# Side-chain replacements in a minibinder against the toxin RelE

The target is the addiction module toxin RelE from Verrucomicrobiota.

Target sequence: MRLTPAPDRHNLCRVRVIKEKFLREAAPAKSKAGKWLLTWIAVVKNADWRSIRDVRATYPSADPVKVASGRMVTIFNVCGNDFRLITAIHYDKQRLYTLRFMTHADYSKNDWKKEL

Starting minibinder: GEEEIKAREAEFIKILEERGVKNPEKVLEKYKKQFDSPQELVDDMEAVLYEVDMQLAAKKANQ

The predicted pose of the binder on its target:
């Protein structure tokens, strides 16, 4: 039996969180949501995500959704089911755009889907 | 780098001009004051441009 080694990578690319300040300001840092988001930022910045499969290995509930623009967004559950974080992930460039943060109730209205 | 910043600023100005902003350079200068580092500025400009492109595509799709 022959085992193929993983591809050699010259530079380890970690996901870069675009507009990180938006998340740091989205909830008070001492709040449950604020603490969750700071942890999420740290996890993402150390991740090598190449597809939704990799994202779901870390965050099983991550939800890829197509929006009005025809583009794909990826939605994370924050503090269990309390909030939704809406992102766009460009796997080839290792960049994650932070687009929206809202309560589950606001998310369920679907207004964000028509705006993006 | 400095070249990346200038390229993103040019894109930002172009978008502002296309949207009918009368003094886009003044708007850009006020916007830049919000950031502590050049990289933070570049990242935020990139996100704004990305979202504008999404919103334009969404409006076209809804027509």
């Amino acid at each position: 039996m022959r085992l193929t080694p993983a591809p050699d990578r010259h530079n380890l690319c970690r996901v870069r969180v675009i507009k990180e300040k938006f998340l740091r300001e989205a909830a008070p840092a001492k709040s449950k949501a604020g603490k969750w988001l700071l942890t999420w930022i740290a996890v993402v910045k150390n991740a090598d995500w190449r597809s939704i499969r990799d994202v779901r290995a870390t965050y099983p509930s991550a939800d890829p959704v197509k929006v009005a623009s025809g583009r794909m967004v990826t939605i994370f559950n924050v503090c269990g089911n309390d909030f939704r974080l809406i992102t766009a992930i460009h796997y080839d460039k290792q960049r994650l755009y932070t687009l929206r943060f809202m309560t589950h109730a606001d998310y369920s209205k679907n207004d964000w889907k028509k705006e993006l | 780098g400095e070249e990346e910043i200038k390229a993103r600023e040019a894109e930002f100005i172009k978008i502002l001009e296309e949207r009918g902003v009368k003094n886009p350079e003044k708007v850009l200068e006020k916007y830049k004051k919000q950031f502590d580092s050049p990289q933070e500025l570049v990242d935020d400009m990139e996100a704004v441009l990305y979202e504008v492109d999404m919103q334009l595509a969404a409006k076209k799709a809804n027509q």

Every structure and binding effect described here is a computer prediction rather than a measurement.

## 1. Candidate Y50F, E51W

Given Y50F and E51W in its third helix, the binder's predicted binding to the target drops. The first replacement removes a hydroxyl, and the second trades a negative charge for a large aromatic ring. Neither this candidate nor the starting design settles into a reliable position on the target, so no contacts explain the difference. The starting design remains the best design so far.

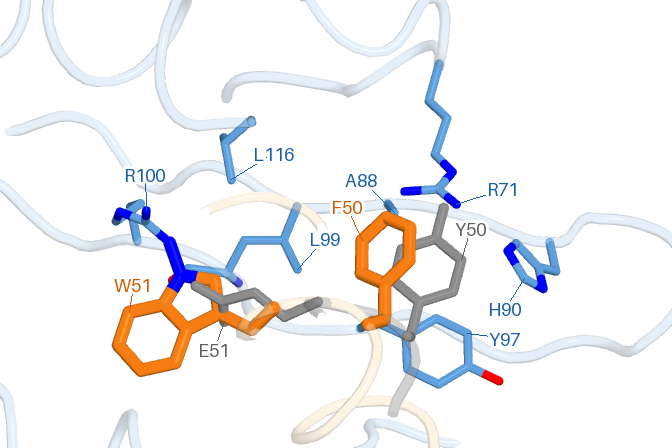
Y50F and E51W near target R71, H90, Y97, L99 and R100, with old side chains in gray, new ones in orange and target residues in blue. In every panel, a dashed line is a polar contact in that particular model; a bond that most other predictions lack is treated as absent in the text.

## 2. Candidate D43N

Here's the takeaway for D43N: predicted binding deteriorates. Asparagine keeps roughly the shape of this third-helix aspartate while removing its charge. The binder's placement is still uncertain, which leaves the cause open, and D43 stays.

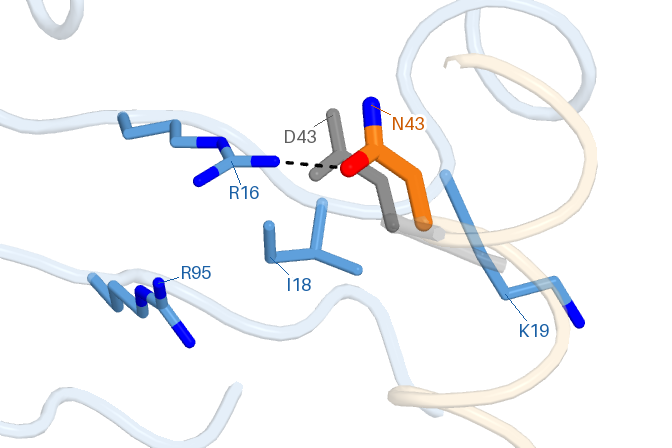
D43N with target R16, I18, K19 and R95.

## 3. Candidate N62G

Variant N62G behaves in the model as a compromised binder. Glycine removes a polar side chain at the end of the third helix and tends to loosen helices. That may matter, but without a dependable complex there is no lost contact to point to. The replacement is dropped.

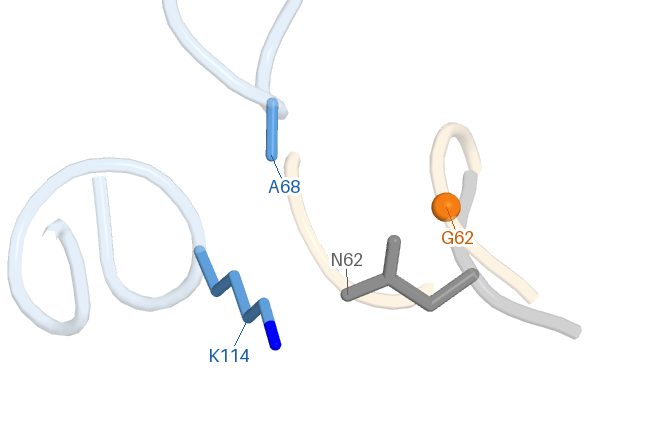
N62G with target A68 and K114.

## 4. Candidate A58E

If A58E is made, binding is predicted to be poorer. A small side chain late in the third helix becomes longer and negatively charged. The model again cannot place the binder with any certainty and offers no structural explanation. A58 is kept.

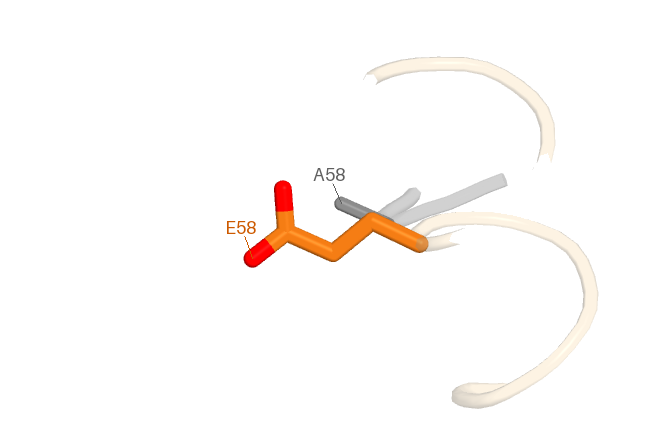
A58E with the two designs superimposed and no target residue close enough to be drawn.

## 5. Candidate A61D

With A61D, predicted binding to the target falls. Aspartate adds a charge near the binder's C-terminus and is generally less at home in a helix than alanine. How the two proteins meet remains unresolved, so any cause is speculative. The starting design is still the best design so far.

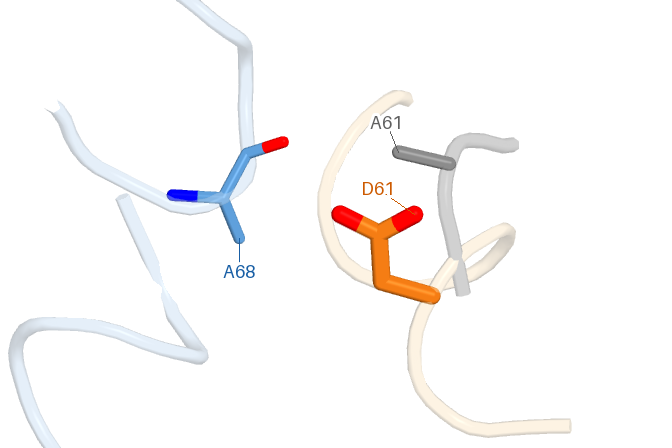
A61D with target A68.

## 6. Candidate D44N

The takeaway for D44N is that predicted binding improves greatly. The binder now takes up a well-defined position, with N44, in the third helix, resting against target I18. Further along that helix, Y50 lies against target R71, H90 and Y97, while E51 forms salt bridges with target K19 and R100.

A neutral amide is plausibly easier than a carboxylate to tuck beside a hydrophobic isoleucine, because a charged group pays more for giving up its water. The same replacement one residue earlier was unfavorable, so the gain seems to depend on location more than on net charge. This candidate becomes the best design so far.

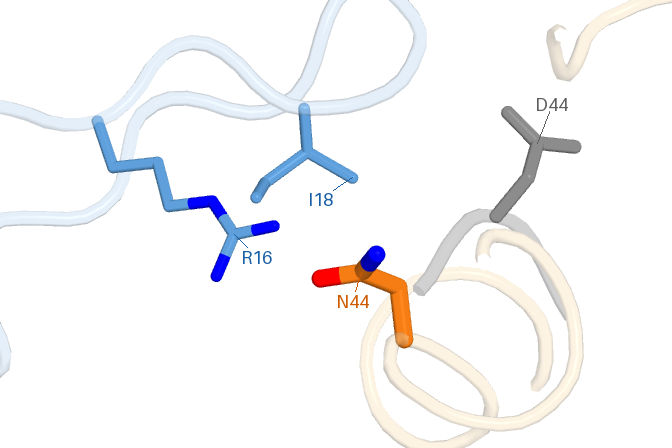
D44N with target R16 and I18, the two designs superimposed.

## 7. Candidate Y50L, E51R, N62A

The variant carrying Y50L, E51R and N62A is modelled as a severely compromised binder, with no reliable placement on the target. In the best design so far, Y50 lies against target R71, H90 and Y97 and hydrogen bonds to R71 through its own backbone. E51 pairs with target K19 and R100 and touches L99, and N62 hydrogen bonds to the backbone of target K114.

Leucine lacks the flat ring, arginine brings positive charge to a positive patch, and alanine has no side-chain hydrogen bond to offer. Any of these could contribute, and none is carried forward.

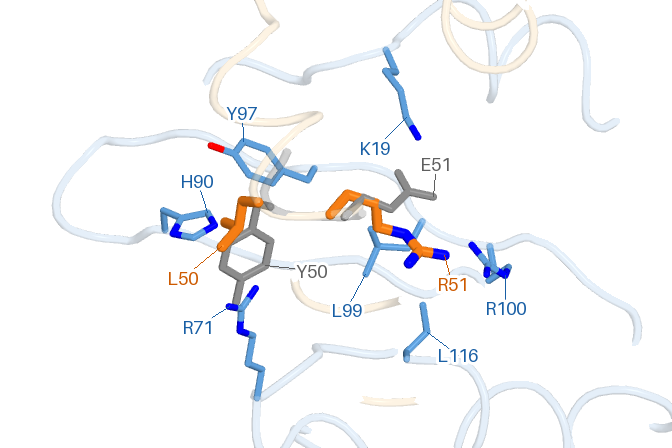
E51R and Y50L overlaid on the earlier complex, with target K19, R71, H90, Y97 and R100.

## 8. Candidate D36Q, Y50H, E51Y

If D36Q, Y50H and E51Y are made, binding is expected to be far poorer. The model no longer arrives at a clear complex. D36, in the loop before the third helix, had formed a salt bridge with target R24, which neutral glutamine cannot reproduce. Tyrosine at 51 likewise gives up the charge pairing with target K19 and R100, and histidine offers a smaller, more polar ring at 50. The blame cannot be divided among them, and the D44N design stands.

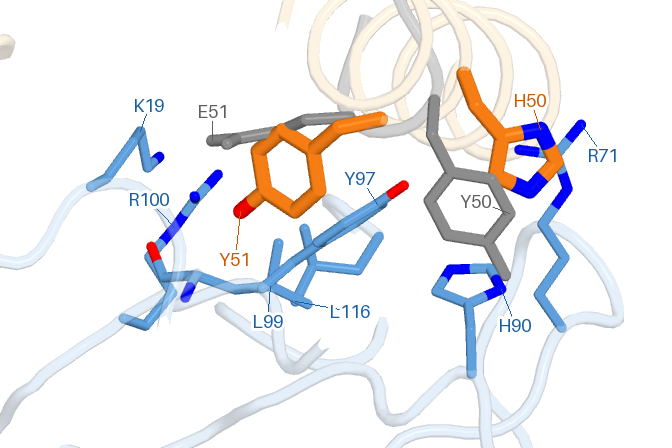
Y50H and E51Y overlaid on the earlier complex, with target K19, R71, H90, Y97 and R100.

## 9. Candidate M54Q, A58E

Given M54Q and A58E, predicted binding drops steeply. The binder loses its defined position. M54 had nestled among target R71, L99 and L116, and A58 had sat against target E115 and L116.

Glutamine makes a largely hydrophobic contact polar, while glutamate adds bulk and a like charge near target E115. A58E was also unfavorable alone in the starting design, but that does not establish its share here. Both replacements are discarded.

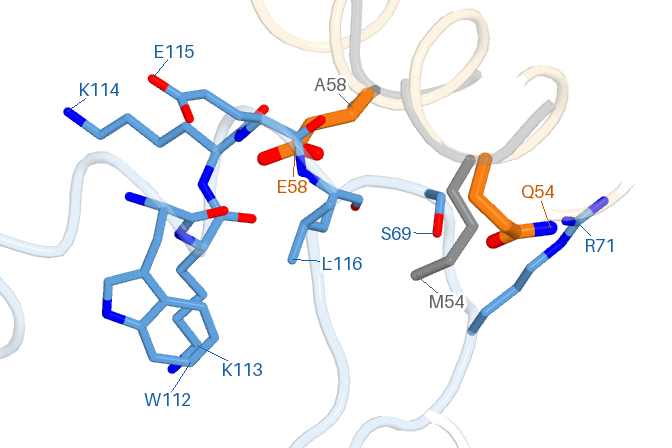
M54Q and A58E overlaid on the earlier complex, with target S69, R71, E115 and L116.

## 10. Candidate F35W

For F35W, the takeaway is that predicted binding deteriorates sharply. F35, in the binder's loop, rests on target I18 and K19, whereas tryptophan finds no lasting contact and the binder shifts. Neighboring K33 loses its backbone hydrogen bond to target K21, and Q34 loses its hold on target K19.

New contacts appear, from Q39 to target R16 and from D43 to target R16 and I18, but evidently do not compensate. The larger ring probably does not fit where phenylalanine sat, and F35 is retained.

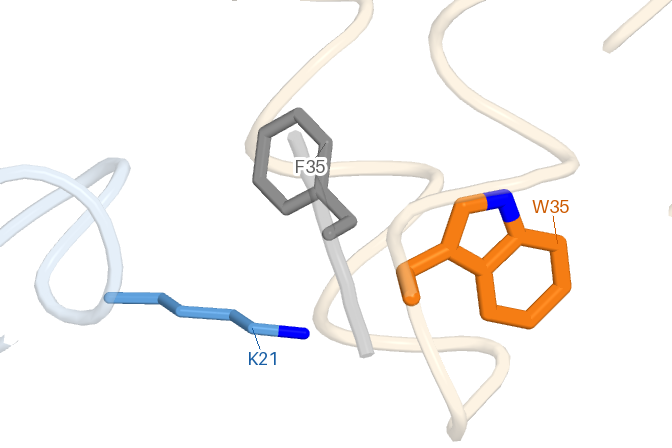
F35W with target K21, the two designs superimposed.

## 11. Candidate D36E, Q55M, N62R

Variant D36E, Q55M, N62R behaves as an improved binder in the prediction. E36 preserves the salt bridge with target R24 and also leans against target K21, perhaps helped by its extra methylene. M55 only grazes target R100 and E115, as glutamine did, and now brushes L116 too. R62 maintains the hydrogen bond to the backbone of target K114.

The clearest new contact is at position 36, but the replacements arrive together, so none can take the credit. All three join D44N in the best design so far.

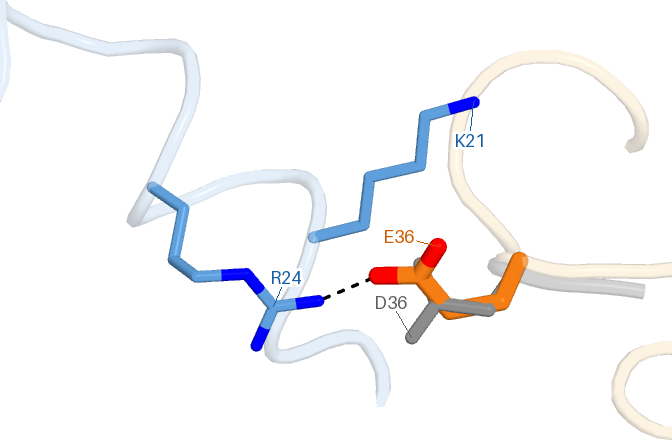
D36E with target K21 and R24.

## 12. Candidate Y50A

If Y50A is made, binding is predicted to be much poorer. The binder no longer has a dependable position on the target. Alanine could in principle still make the backbone hydrogen bond to target R71, but it lacks the ring that lay against R71, H90 and Y97.

Because this replacement comes alone, it is direct evidence that the side chain matters in the model. Tyrosine probably supplies a broad surface that steadies the helix against the target's strands. Y50 stays.

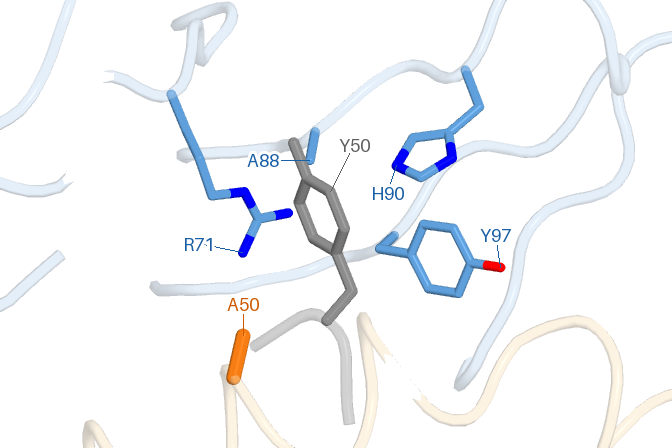
Y50A with target R71, A88, H90 and Y97.

## 13. Candidate K33L

With K33L, computed binding to the target falls heavily. K33, in the second helix, hydrogen bonds to target K21 through its backbone, while L33 makes no persistent contact. Q34 also lets go of target K19, and F35 of target I18. Salt bridges form from D43 to target R16 and from E46 to target R95, and A47 meets target K19, without making up the loss.

Leucine has the same backbone atoms, so the effect is presumably indirect, perhaps a change in how the helix end and loop sit. The replacement is set aside.

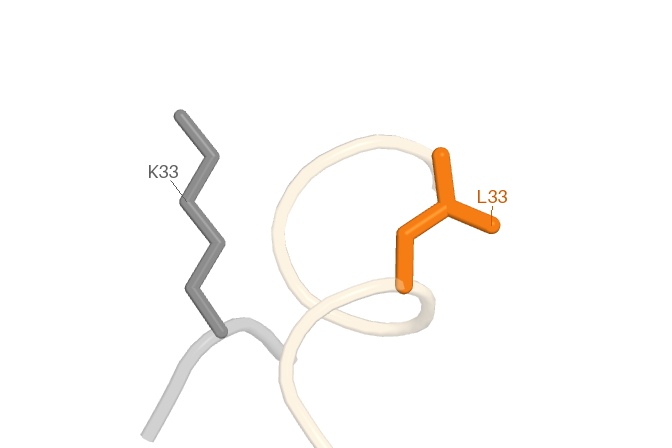
K33L with the two designs superimposed and no target residue close enough to be drawn.

## 14. Candidate E36Y, E51L, A61V

Here's the takeaway for E36Y, E51L and A61V: predicted binding deteriorates badly. No trustworthy complex emerges. E36 had paired with target R24, and E51 with target K19 and R100, and neither tyrosine nor leucine can form a salt bridge. A61 had only skimmed target A68. The loss of both acids is a plausible cause, although a contribution from valine cannot be excluded. The best design so far is unchanged.

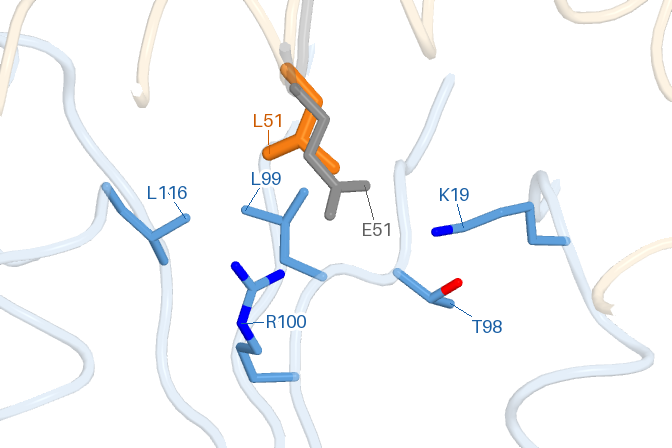
E51L overlaid on the earlier complex, with target K19, L99 and R100.

## 15. Candidate E40M, E51W, A58Y

The variant with E40M, E51W and A58Y comes out of the model as a heavily compromised binder, without a settled position. E40 had made only glancing contact with target K19. Tryptophan removes the salt bridges of E51 to target K19 and R100, and tyrosine puts a large ring where A58 fitted against target A68, E115 and L116.

Lost charge pairing and crowding are both reasonable suspects. Every candidate altering E51 has fared worse, though always with other replacements alongside. None of these three is kept.

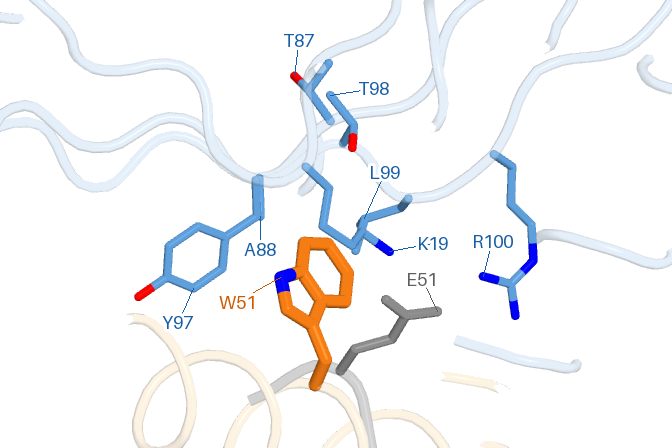
E51W overlaid on the earlier complex, with target K19, Y97, L99 and R100.

## 16. Candidate G1S, A47D

If G1S and A47D are made, binding is expected to be better. Position 1 has no sustained contact with the target as either glycine or serine. D47, in the third helix, keeps alanine's contacts with target I18 and Y97 and adds a salt bridge with target R95.

The surroundings adjust as well. N44 gains a hydrogen bond to target R95, and E51 now touches and hydrogen bonds to target Y97. Meanwhile F35 leaves target I18, Y50 leaves target Y97, and E46 loses a salt bridge with target K93.

The polar network around R95 is the likelier source of the gain, though A47D is not tested alone. Both replacements enter the best design so far.

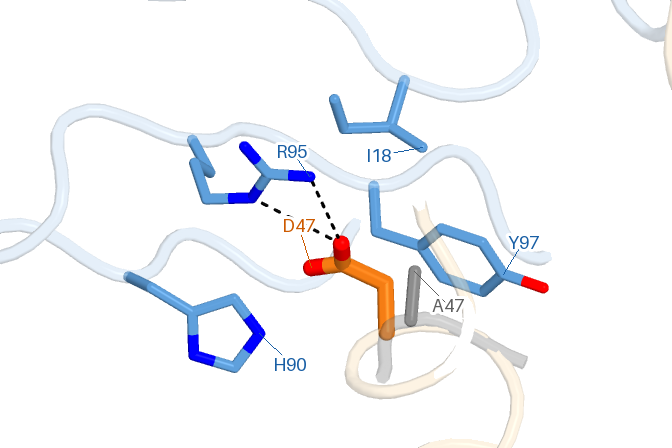
A47D with target I18, H90, R95 and Y97.

## 17. Candidate Y31F

Given Y31F, predicted binding stays about level. This second-helix residue makes only marginal contact with target Y97, with or without its hydroxyl, which suggests that the group adds little to the interface. With no clear gain, Y31 is kept.

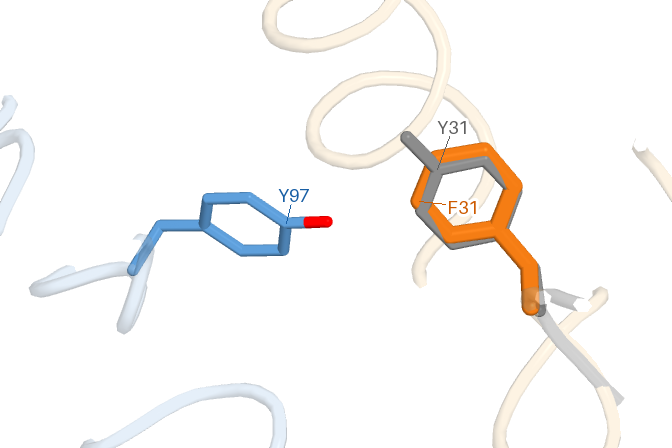
Y31F with target Y97.

## 18. Candidate F35L, R62A

The takeaway for F35L and R62A is a large deterioration in predicted binding. The binder's placement becomes uncertain again. Leucine replaces the ring that rested on target K19, and alanine removes the side chain that hydrogen bonded to the backbone of target K114. The replacements affect opposite ends of the interface, and either or both could be responsible. Neither is adopted.

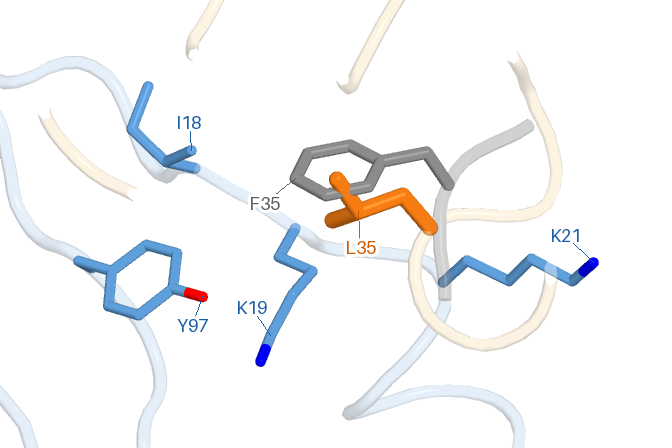
F35L overlaid on the earlier complex, with target I18, K19, K21 and Y97.

## What this target wants from a binder

The best design overall is candidate 16, which carries G1S, D36E, D44N, A47D, Q55M and N62R. It has a well-defined modelled interface and is predicted to bind far better than the starting design.

Final sequence: SEEEIKAREAEFIKILEERGVKNPEKVLEKYKKQFESPQELVDNMEDVLYEVDMMLAAKKARQ

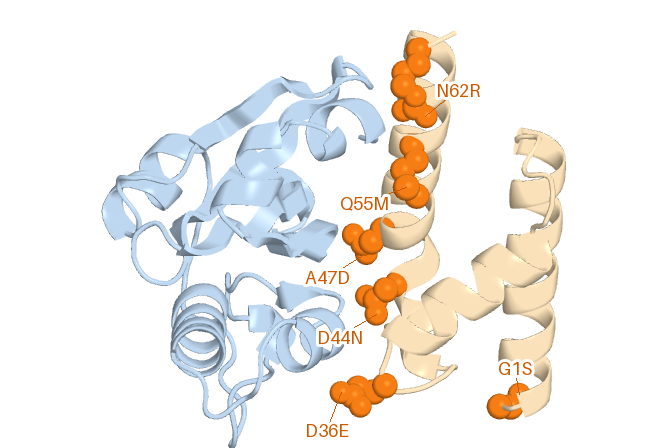
The whole final complex, with the target in pale blue, the binder in pale orange and side chains that differ from the start as orange spheres.

The predictions favor a binder that lays its third helix across the target's strands and meets nearby positive charges with well-placed acids. D47 pairs with target R95, E51 with target K19 and R100, and the loop's E36 with target R24. Position 44, beside target I18, does better as neutral asparagine, the one replacement that brings a large predicted gain alone.

Nonpolar contacts fill in around these pairs. The model prefers tyrosine at 50, against target R71, A88 and H90, and methionine at 54, against target R71 and L116. Small alanines at 57 and 58 fit by target S69 and by target A68, E115 and L116, respectively. At 62, asparagine or arginine can hydrogen bond to the backbone of target K114. At the other end, the predictions favor keeping K33, Q34 and F35, which hold target K19 and K21.

The clearest things to avoid in the model are stripping the ring from 50, enlarging F35 to tryptophan and putting leucine at 33. Removing the acids at 36 and 51, making 54 polar, enlarging 58 and cutting 62 back to alanine also look unfavorable, though that evidence comes mostly from combined replacements.